Client: My target is a Rhodobacterales protein annotated "Polyketide cyclase / dehydrase and lipid transport", possibly one domain of it: MHLTARHRLNHSLEFVSQRLTDFQRFEALAEAQGILQDRRGDLQKPLSCNWALEFWFRGKMRYPELSVPRFDTPQDWSFELQEAALFIRCDIALEAGDEAQCFLRISCTLHPLSLRMFMRLQAIQLAAHKTQKRFQAGIEHYIELALALP

The starting design is a 94-residue minibinder: KSAEEMDLDDLIDFLDSDDPDVPDYIAFYLFILFLERKLREAAEAGDDADEEEVEAYRRTYRLSRRIFDEQFVPQGVDEDDAKEMAIDAFERFQ

Predicted starting complex, target first:
């Protein structure tokens, strides 16, 4: 299953790149949302990082692991999430636009690791247009949080 | 809400529950029952049915049916029992 989000941002490439790769800021935002996190690795070395996350979602406690498997530049990198029988790879690309503008693309692939998760993703995919809209809205909301704080 | 009234969001929530007392073949058969009903409703709607949506449901049904027939039927699963158990599991989840 594939999900994509494309956003034009009224911020410079440098500003957005810094805010989305500021993993200390990510940890602060997660904590502000009531998400517990336990990181291994060095924040100055993204490829070394692994976060064990813990939060309540849809009637149960979730324990996803987040990592950064690829970090070519602050404008071209990937993250991965694994929780139970679901594995998600997301590729992030930023491109400069005109005068204090940039373009964000996020491309996510969802991989089911069990029959139950496969069925769930098949059901979600029957509402593909609604699912894409929800994904795009969720990404936009996170971007607003990441760019808003000093 | 009964299994005959189950919508797509209800099915997704049921599958997300990961109830350890519901075997995979029961959850899978509930999905097949849902798809069969949606395809029957599309046939009754005739000209008003969205052809792309119906084709997505038909493709998903064929795939789901093939998996069930290849993985569970050879193990001696009785489909009438699976149907009854799937309906009961959904209604208990409500």
């Amino acid at each position: 299953m594939h999900l994509t989000a494309r956003h034009r941002l009224n911020h410079s490439l440098e500003f957005v790149s810094q805010r989305l790769t500021d993993f200390q800021r990510f940890e602060a935002l997660a904590e502000a949302q009531g998400i517990l996190q336990d990181r291994r690795g060095d924040l100055q070395k993204p490829l070394s990082c692994n976060w064990a996350l813990e939060f309540w979602f849809r009637g149960k406690m979730r324990y996803p692991e987040l990592s950064v498997p690829r970090f070519d530049t602050p404008q071209d990198w990937s993250f991965e999430l694994q929780e139970a029988a679901l594995f998600i790879r997301c590729d992030i690309a930023l491109e400069a636009g005109d005068e204090a503008q940039c373009f964000l693309r996020i491309s996510c692939t969802l991989h089911p690791l069990s029959l139950r998760m496969f069925m769930r993703l098949q059901a979600i995919q029957l509402a593909a247009h609604k699912t894409q809209k929800r994904f795009q809205a969720g990404i936009e909301h996170y971007i607003e949080l990441a760019l808003a704080l000093p | 809400k009964s299994a005959e009234e189950m919508d797509l969001d209800d099915l997704i929530d049921f599958l997300d529950s990961d109830d350890p007392d519901v075997p995979d073949y029961i959850a899978f058969y509930l999905f097949i029952l849902f798809l069969e009903r949606k395809l029957r409703e599309a046939a009754e709607a005739g000209d008003d049915a969205d052809e792309e949506e119906v084709e997505a449901y038909r493709r998903t049904y064929r795939l789901s049916r093939r998996i069930f027939d290849e993985q569970f039927v050879p193990q001696g699963v009785d489909e009438d029992d699976a149907k009854e158990m799937a309906i009961d599991a959904f209604e208990r989840f409500q």

How does it sit?

Consultant: The structures and binding outcomes here are all computed, not measured. The binder's first three helices gather around a largely helical target stretch, from Leu115 to Lys130. Binder residues including Leu8, Ile12, Leu15, Phe28 and Phe31 cover its nonpolar surface. Binder Asp9, Asp16, Asp18 and Asp24 form salt bridges with the target's lysines and arginines.

Client: Taking that as the baseline, would p.Asp18Trp make binding worse or better?

Consultant: Worse, by prediction. Binder Asp18, in a loop, pairs with target Lys60. Tryptophan gives up that salt bridge and only grazes target Arg116, which also loses its packing against binder Ala27. The large ring apparently offers little in exchange for the charge.

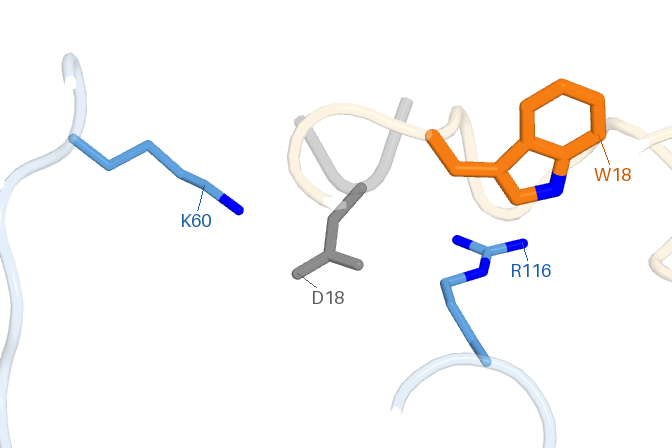
The p.Asp18Trp edit with target Lys60 and Arg116, showing the old side chain in gray, the new in orange and target residues in blue. Here and below, any dashes link polar atoms that lie close in one sampled model; the description keeps to bonds found in a majority of the models.

Client: Briefly, what is the expected effect of p.Asp24Tyr?

Consultant: It is expected to diminish binding. In the binder's second helix, tyrosine trades a salt bridge with target Arg116 for packing against that residue and Leu115. Backbone hydrogen bonds from binder Asp16 to target Lys60 and binder Val22 to target Arg116 disappear, as does binder Ala27's contact with that arginine. The ring may be unsettling its surroundings.

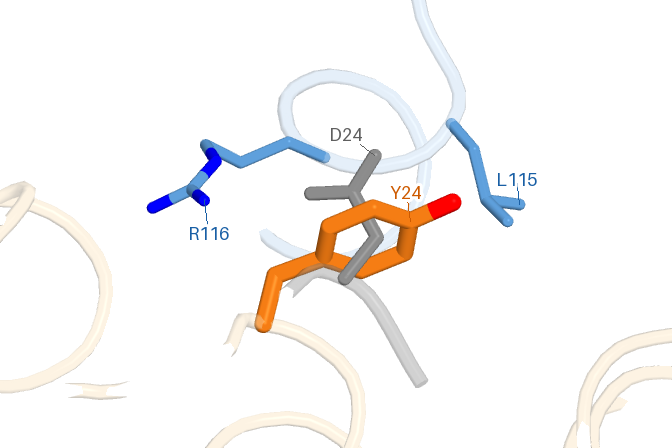
The p.Asp24Tyr edit beside target Leu115 and Arg116.

Client: After p.Ser64Gln, how well does the design bind?

Consultant: Better than before, the predictions say, and it becomes the baseline. Ser64, in the binder's third helix, has no lasting target contact, while the longer glutamine just reaches target Met119 and Gln122. Binder Ile12 also gains packing and a backbone hydrogen bond with target Arg120, so the benefit may be partly indirect.

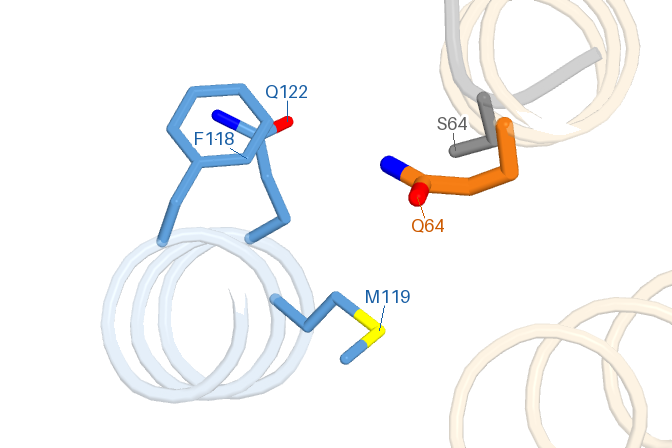
The p.Ser64Gln edit with target Phe118, Met119 and Gln122.

Client: True or false: relative to this baseline, p.Ala3Val would favor binding.

Consultant: False; predicted binding is about the same. Neither residue engages the target from this loop near the binder's beginning. Binder Ala27 picks up contact with target Met119 without evident benefit, and the edit is not kept.

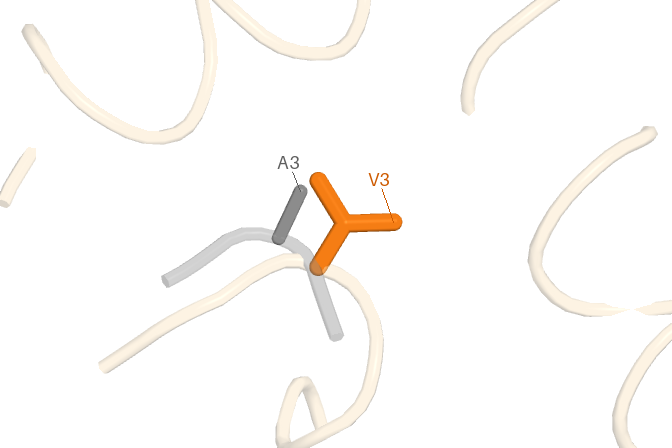
The p.Ala3Val edit, with no target residue near enough to draw.

Client: Is p.Asp88Glu a gain-of-affinity edit?

Consultant: No, modelled affinity is essentially unchanged. Lengthening this acid in the binder's fourth helix preserves its charge and still leaves it without a target partner.

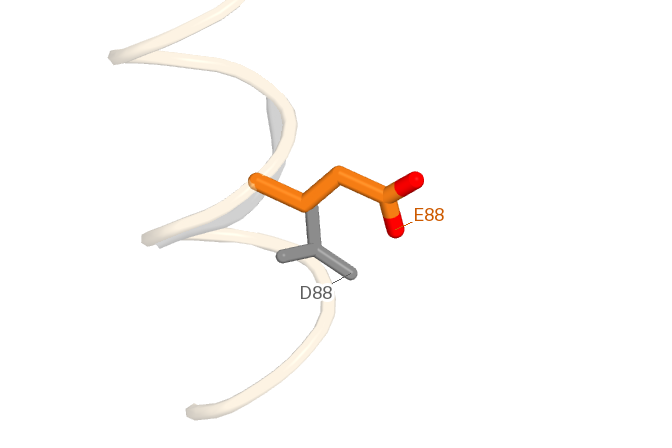
The p.Asp88Glu edit, too far from the target for any of its residues to appear.

Client: Is p.Ala56Ser harmful or helpful to the complex?

Consultant: Neither; it is predicted to be roughly neutral. Both small residues merely brush target Leu126 from the binder's third helix, and the added hydroxyl finds no hydrogen bond across the interface.

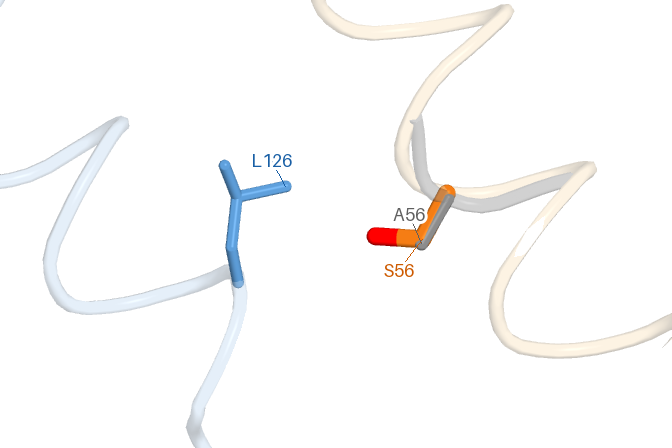
The p.Ala56Ser edit near target Leu126.

Client: Would p.Thr60Met make the design bind worse or better?

Consultant: Neither, as modelled. Binder Thr60, also in the third helix, rests against target Leu126. Methionine keeps that contact and adds target Gln122, but binder Leu63 loses its contact with target Phe118. The gain and loss may cancel.

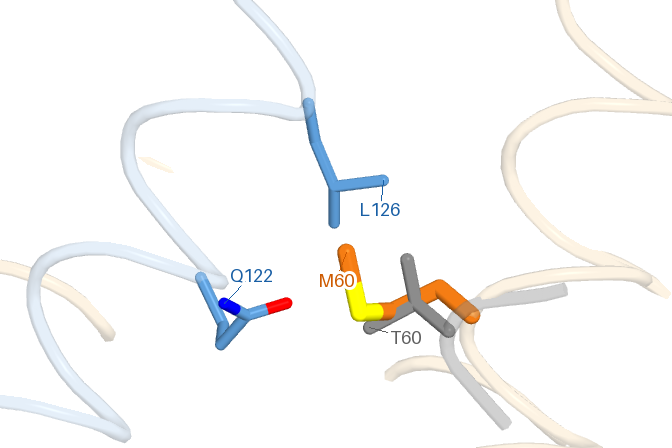
The p.Thr60Met edit with target Gln122 and Leu126.

Client: What effect should I expect from p.Leu11Met?

Consultant: Essentially none is expected. Leu11, in the binder's first helix, only skims target Ala123, and flexible methionine makes no consistent contact. Binder Phe31 also stops packing against target Met119, apparently at little cost.

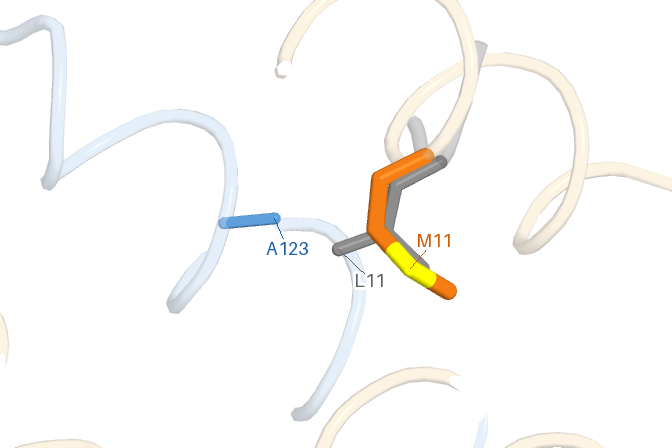
The p.Leu11Met edit near target Ala123.

Client: How well does the design bind after p.Tyr57Phe?

Consultant: Probably about as well as before, going by the prediction. Either ring lies against target Leu126 from the binder's third helix, suggesting that tyrosine's hydroxyl is dispensable.

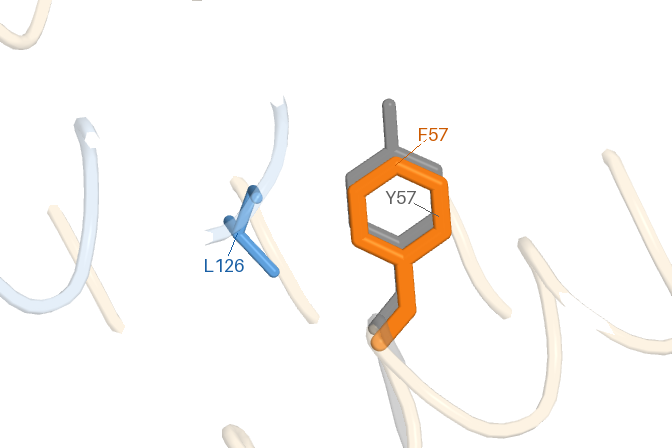
The p.Tyr57Phe edit beside target Leu126.

Client: True or false: p.Gln71Phe would improve on the baseline.

Consultant: False; computed binding is effectively unaffected. Neither side chain holds a target contact from this spot in the binder's third helix, so the extra hydrophobic surface seems to go unused.

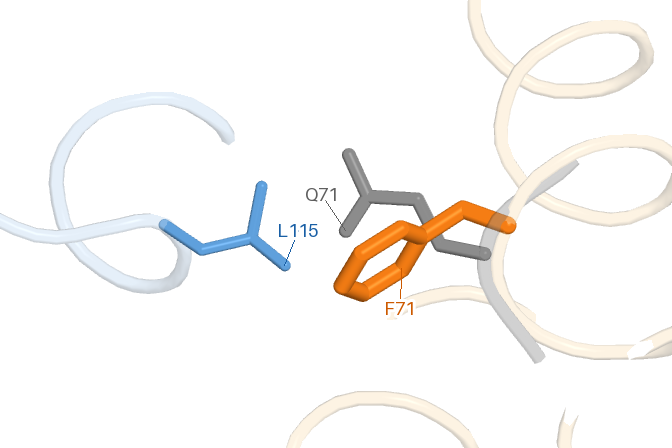
The p.Gln71Phe edit with target Leu115.

Client: Does p.Leu15Ile bring a gain in affinity?

Consultant: No, it reduces predicted affinity. Leu15, in the binder's first helix, nestles against target Met119 and Arg120. Isoleucine retains both and adds packing and a backbone hydrogen bond with target Arg116, yet binder Ile12 loses its packing and backbone hydrogen bond with target Arg120. Branching closer to the backbone may alter how the helix seats.

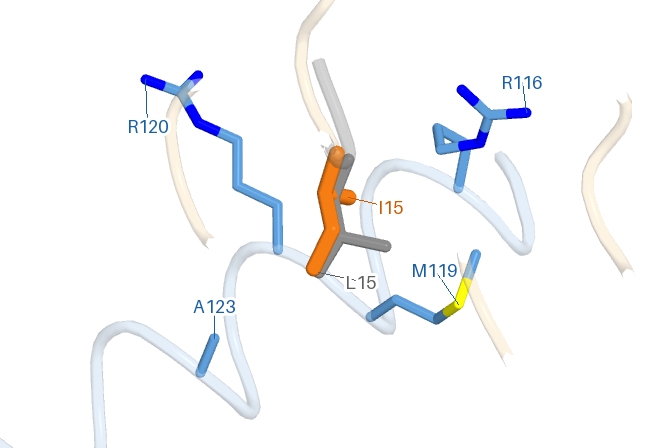
The p.Leu15Ile edit among target Arg116, Met119, Arg120 and Ala123.

Client: Does p.Leu11Phe harm or help the complex?

Consultant: It is predicted to harm it. Phenylalanine meets target Ala123 more fully than leucine does, binder Asp16 gains a salt bridge to target Arg58, and binder Ala27 reaches target Met119. However, binder Ile12 again loses its hold on target Arg120, and Asp16 loses its backbone hydrogen bond to target Lys60. Since methionine is tolerated here, the ring's rigid bulk may be displacing the first helix.

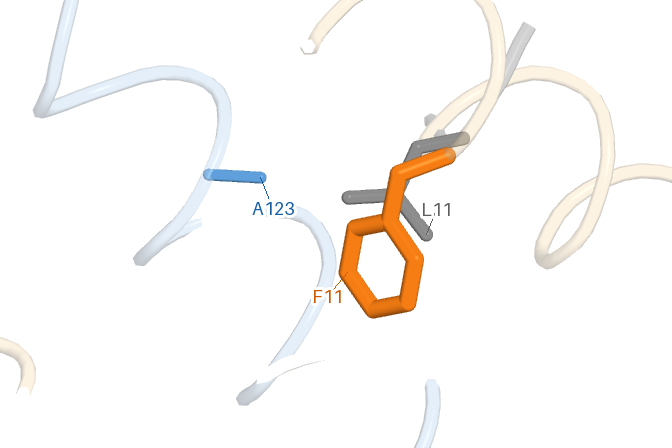
The p.Leu11Phe edit beside target Ala123.

Client: Hypothetically, would p.Phe28Ala make binding worse or better?

Consultant: Better, according to the prediction, and the edit joins p.Ser64Gln in the baseline. Phe28, in the binder's second helix, contacts target Leu115 and Met119. Alanine keeps only Met119, while binder Leu11 now settles against target Ala123. Removing the ring may let the surfaces fit more comfortably, though the contacts alone do not establish why.

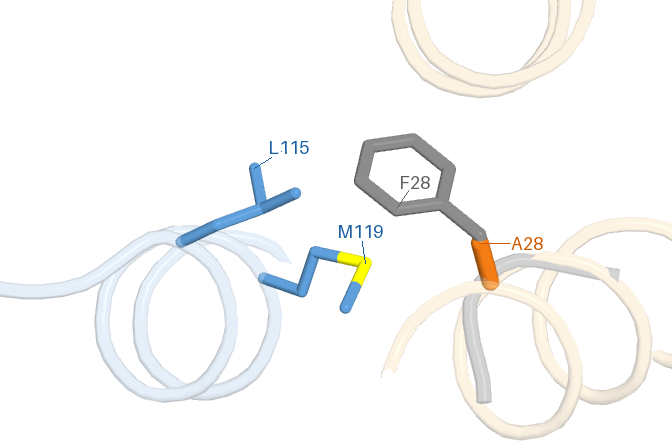
The p.Phe28Ala edit with target Leu115 and Met119.

Client: In short, what should p.Val22Asn do to binding?

Consultant: It is expected to have no real effect. This binder loop position keeps its backbone hydrogen bond to target Arg116, and asparagine adds another hydrogen bond. Binder Leu15 and Pro23 also engage that arginine, and binder Gln64 packs against target Met119. Possibly offsetting this, binder Ala27 parts from target Arg116 and binder Leu11 from target Ala123.

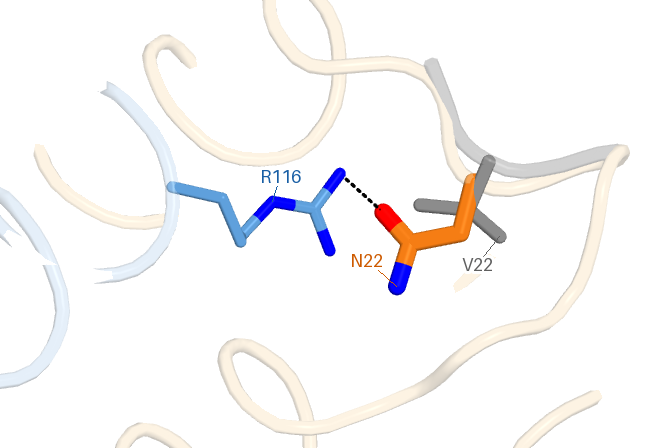
The p.Val22Asn edit beside target Arg116.

Client: After p.Asp18Glu, how well does it bind?

Consultant: About as well as before, as modelled. Glutamate preserves the loop's salt bridge with target Lys60. Together with the tryptophan design, this suggests that charge matters more here than exact length.

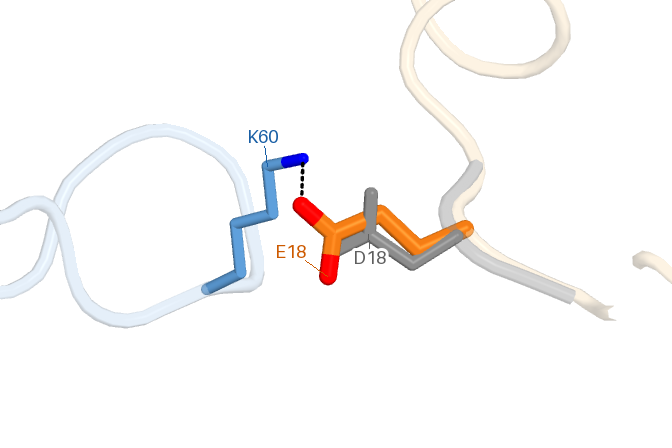
The p.Asp18Glu edit with target Lys60.

Client: True or false: p.Asp24Asn would favor binding over the baseline.

Consultant: False; predicted binding holds level. Asparagine still touches target Leu115 and replaces the salt bridge to target Arg116 with a hydrogen bond, while binder Leu15 gains contact with that arginine. Tyrosine's setback here therefore probably reflects bulk or lost polar bonding more than lost charge.

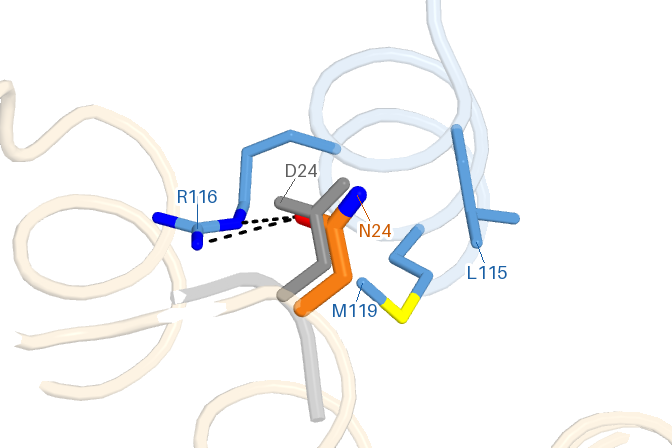
The p.Asp24Asn edit with target Leu115, Arg116 and Met119.

Client: Is p.Asp16Asn a gain-of-affinity edit?

Consultant: No, computed affinity falls. In the baseline, Asp16 of the binder's first helix forms salt bridges with target Lys60, Arg62 and Arg120. Asparagine still makes hydrogen bonds with these residues but cannot balance their positive charge, which is the likely cause. Binder Asp18 gains packing against target Lys60, while binder Leu11 loses target Ala123 and binder Ile12 loses its backbone hydrogen bond to target Arg120.

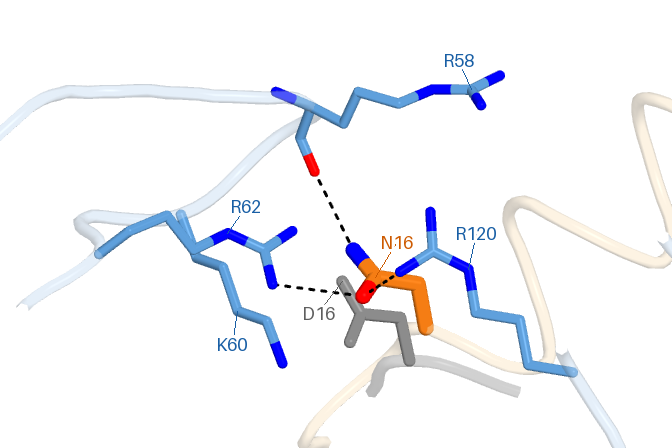
The p.Asp16Asn edit among target Arg58, Lys60, Arg62 and Arg120.

Client: Which design comes out best overall?

Consultant: The one carrying just p.Ser64Gln and p.Phe28Ala. It is predicted to bind far better than the start, with a confidently modelled interface. Its sequence is: KSAEEMDLDDLIDFLDSDDPDVPDYIAAYLFILFLERKLREAAEAGDDADEEEVEAYRRTYRLQRRIFDEQFVPQGVDEDDAKEMAIDAFERFQ

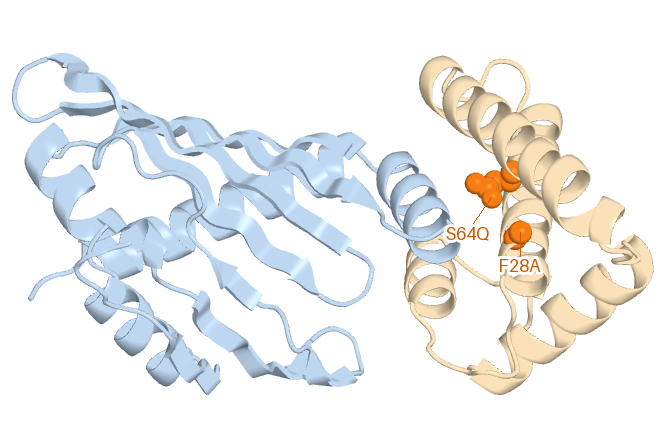
The final complex, with the target pale blue, the binder pale orange and the side chains from p.Phe28Ala and p.Ser64Gln as orange spheres.

Client: What does this target want from a binder?

Consultant: The predictions favor a fitted hydrophobic face bordered by acids. Binder Leu8, Leu11, Ile12, Leu15 and Phe31 cover the target surface from Met119 to Ala127. Binder Tyr57 and Thr60 meet target Leu126, while binder Leu63, Ile67 and Phe72 cover the patch at target Leu115 and Phe118. Several of these are never edited, so their importance is inferred from contacts.

Facing the target's basic residues, the predictions favor aspartate at binder position 16, either acid at 18, and a compact hydrogen-bonding residue, aspartate or asparagine, at 24. They also prefer small alanine at 28 and glutamine at 64.

They argue against large rings at binder positions 11, 18 and 24, isoleucine at 15, and removing the charge at 16. Added contacts alone are a poor guide, because the less favored designs often gain some while loosening binder Ile12 or Asp16 from the target's basic cluster.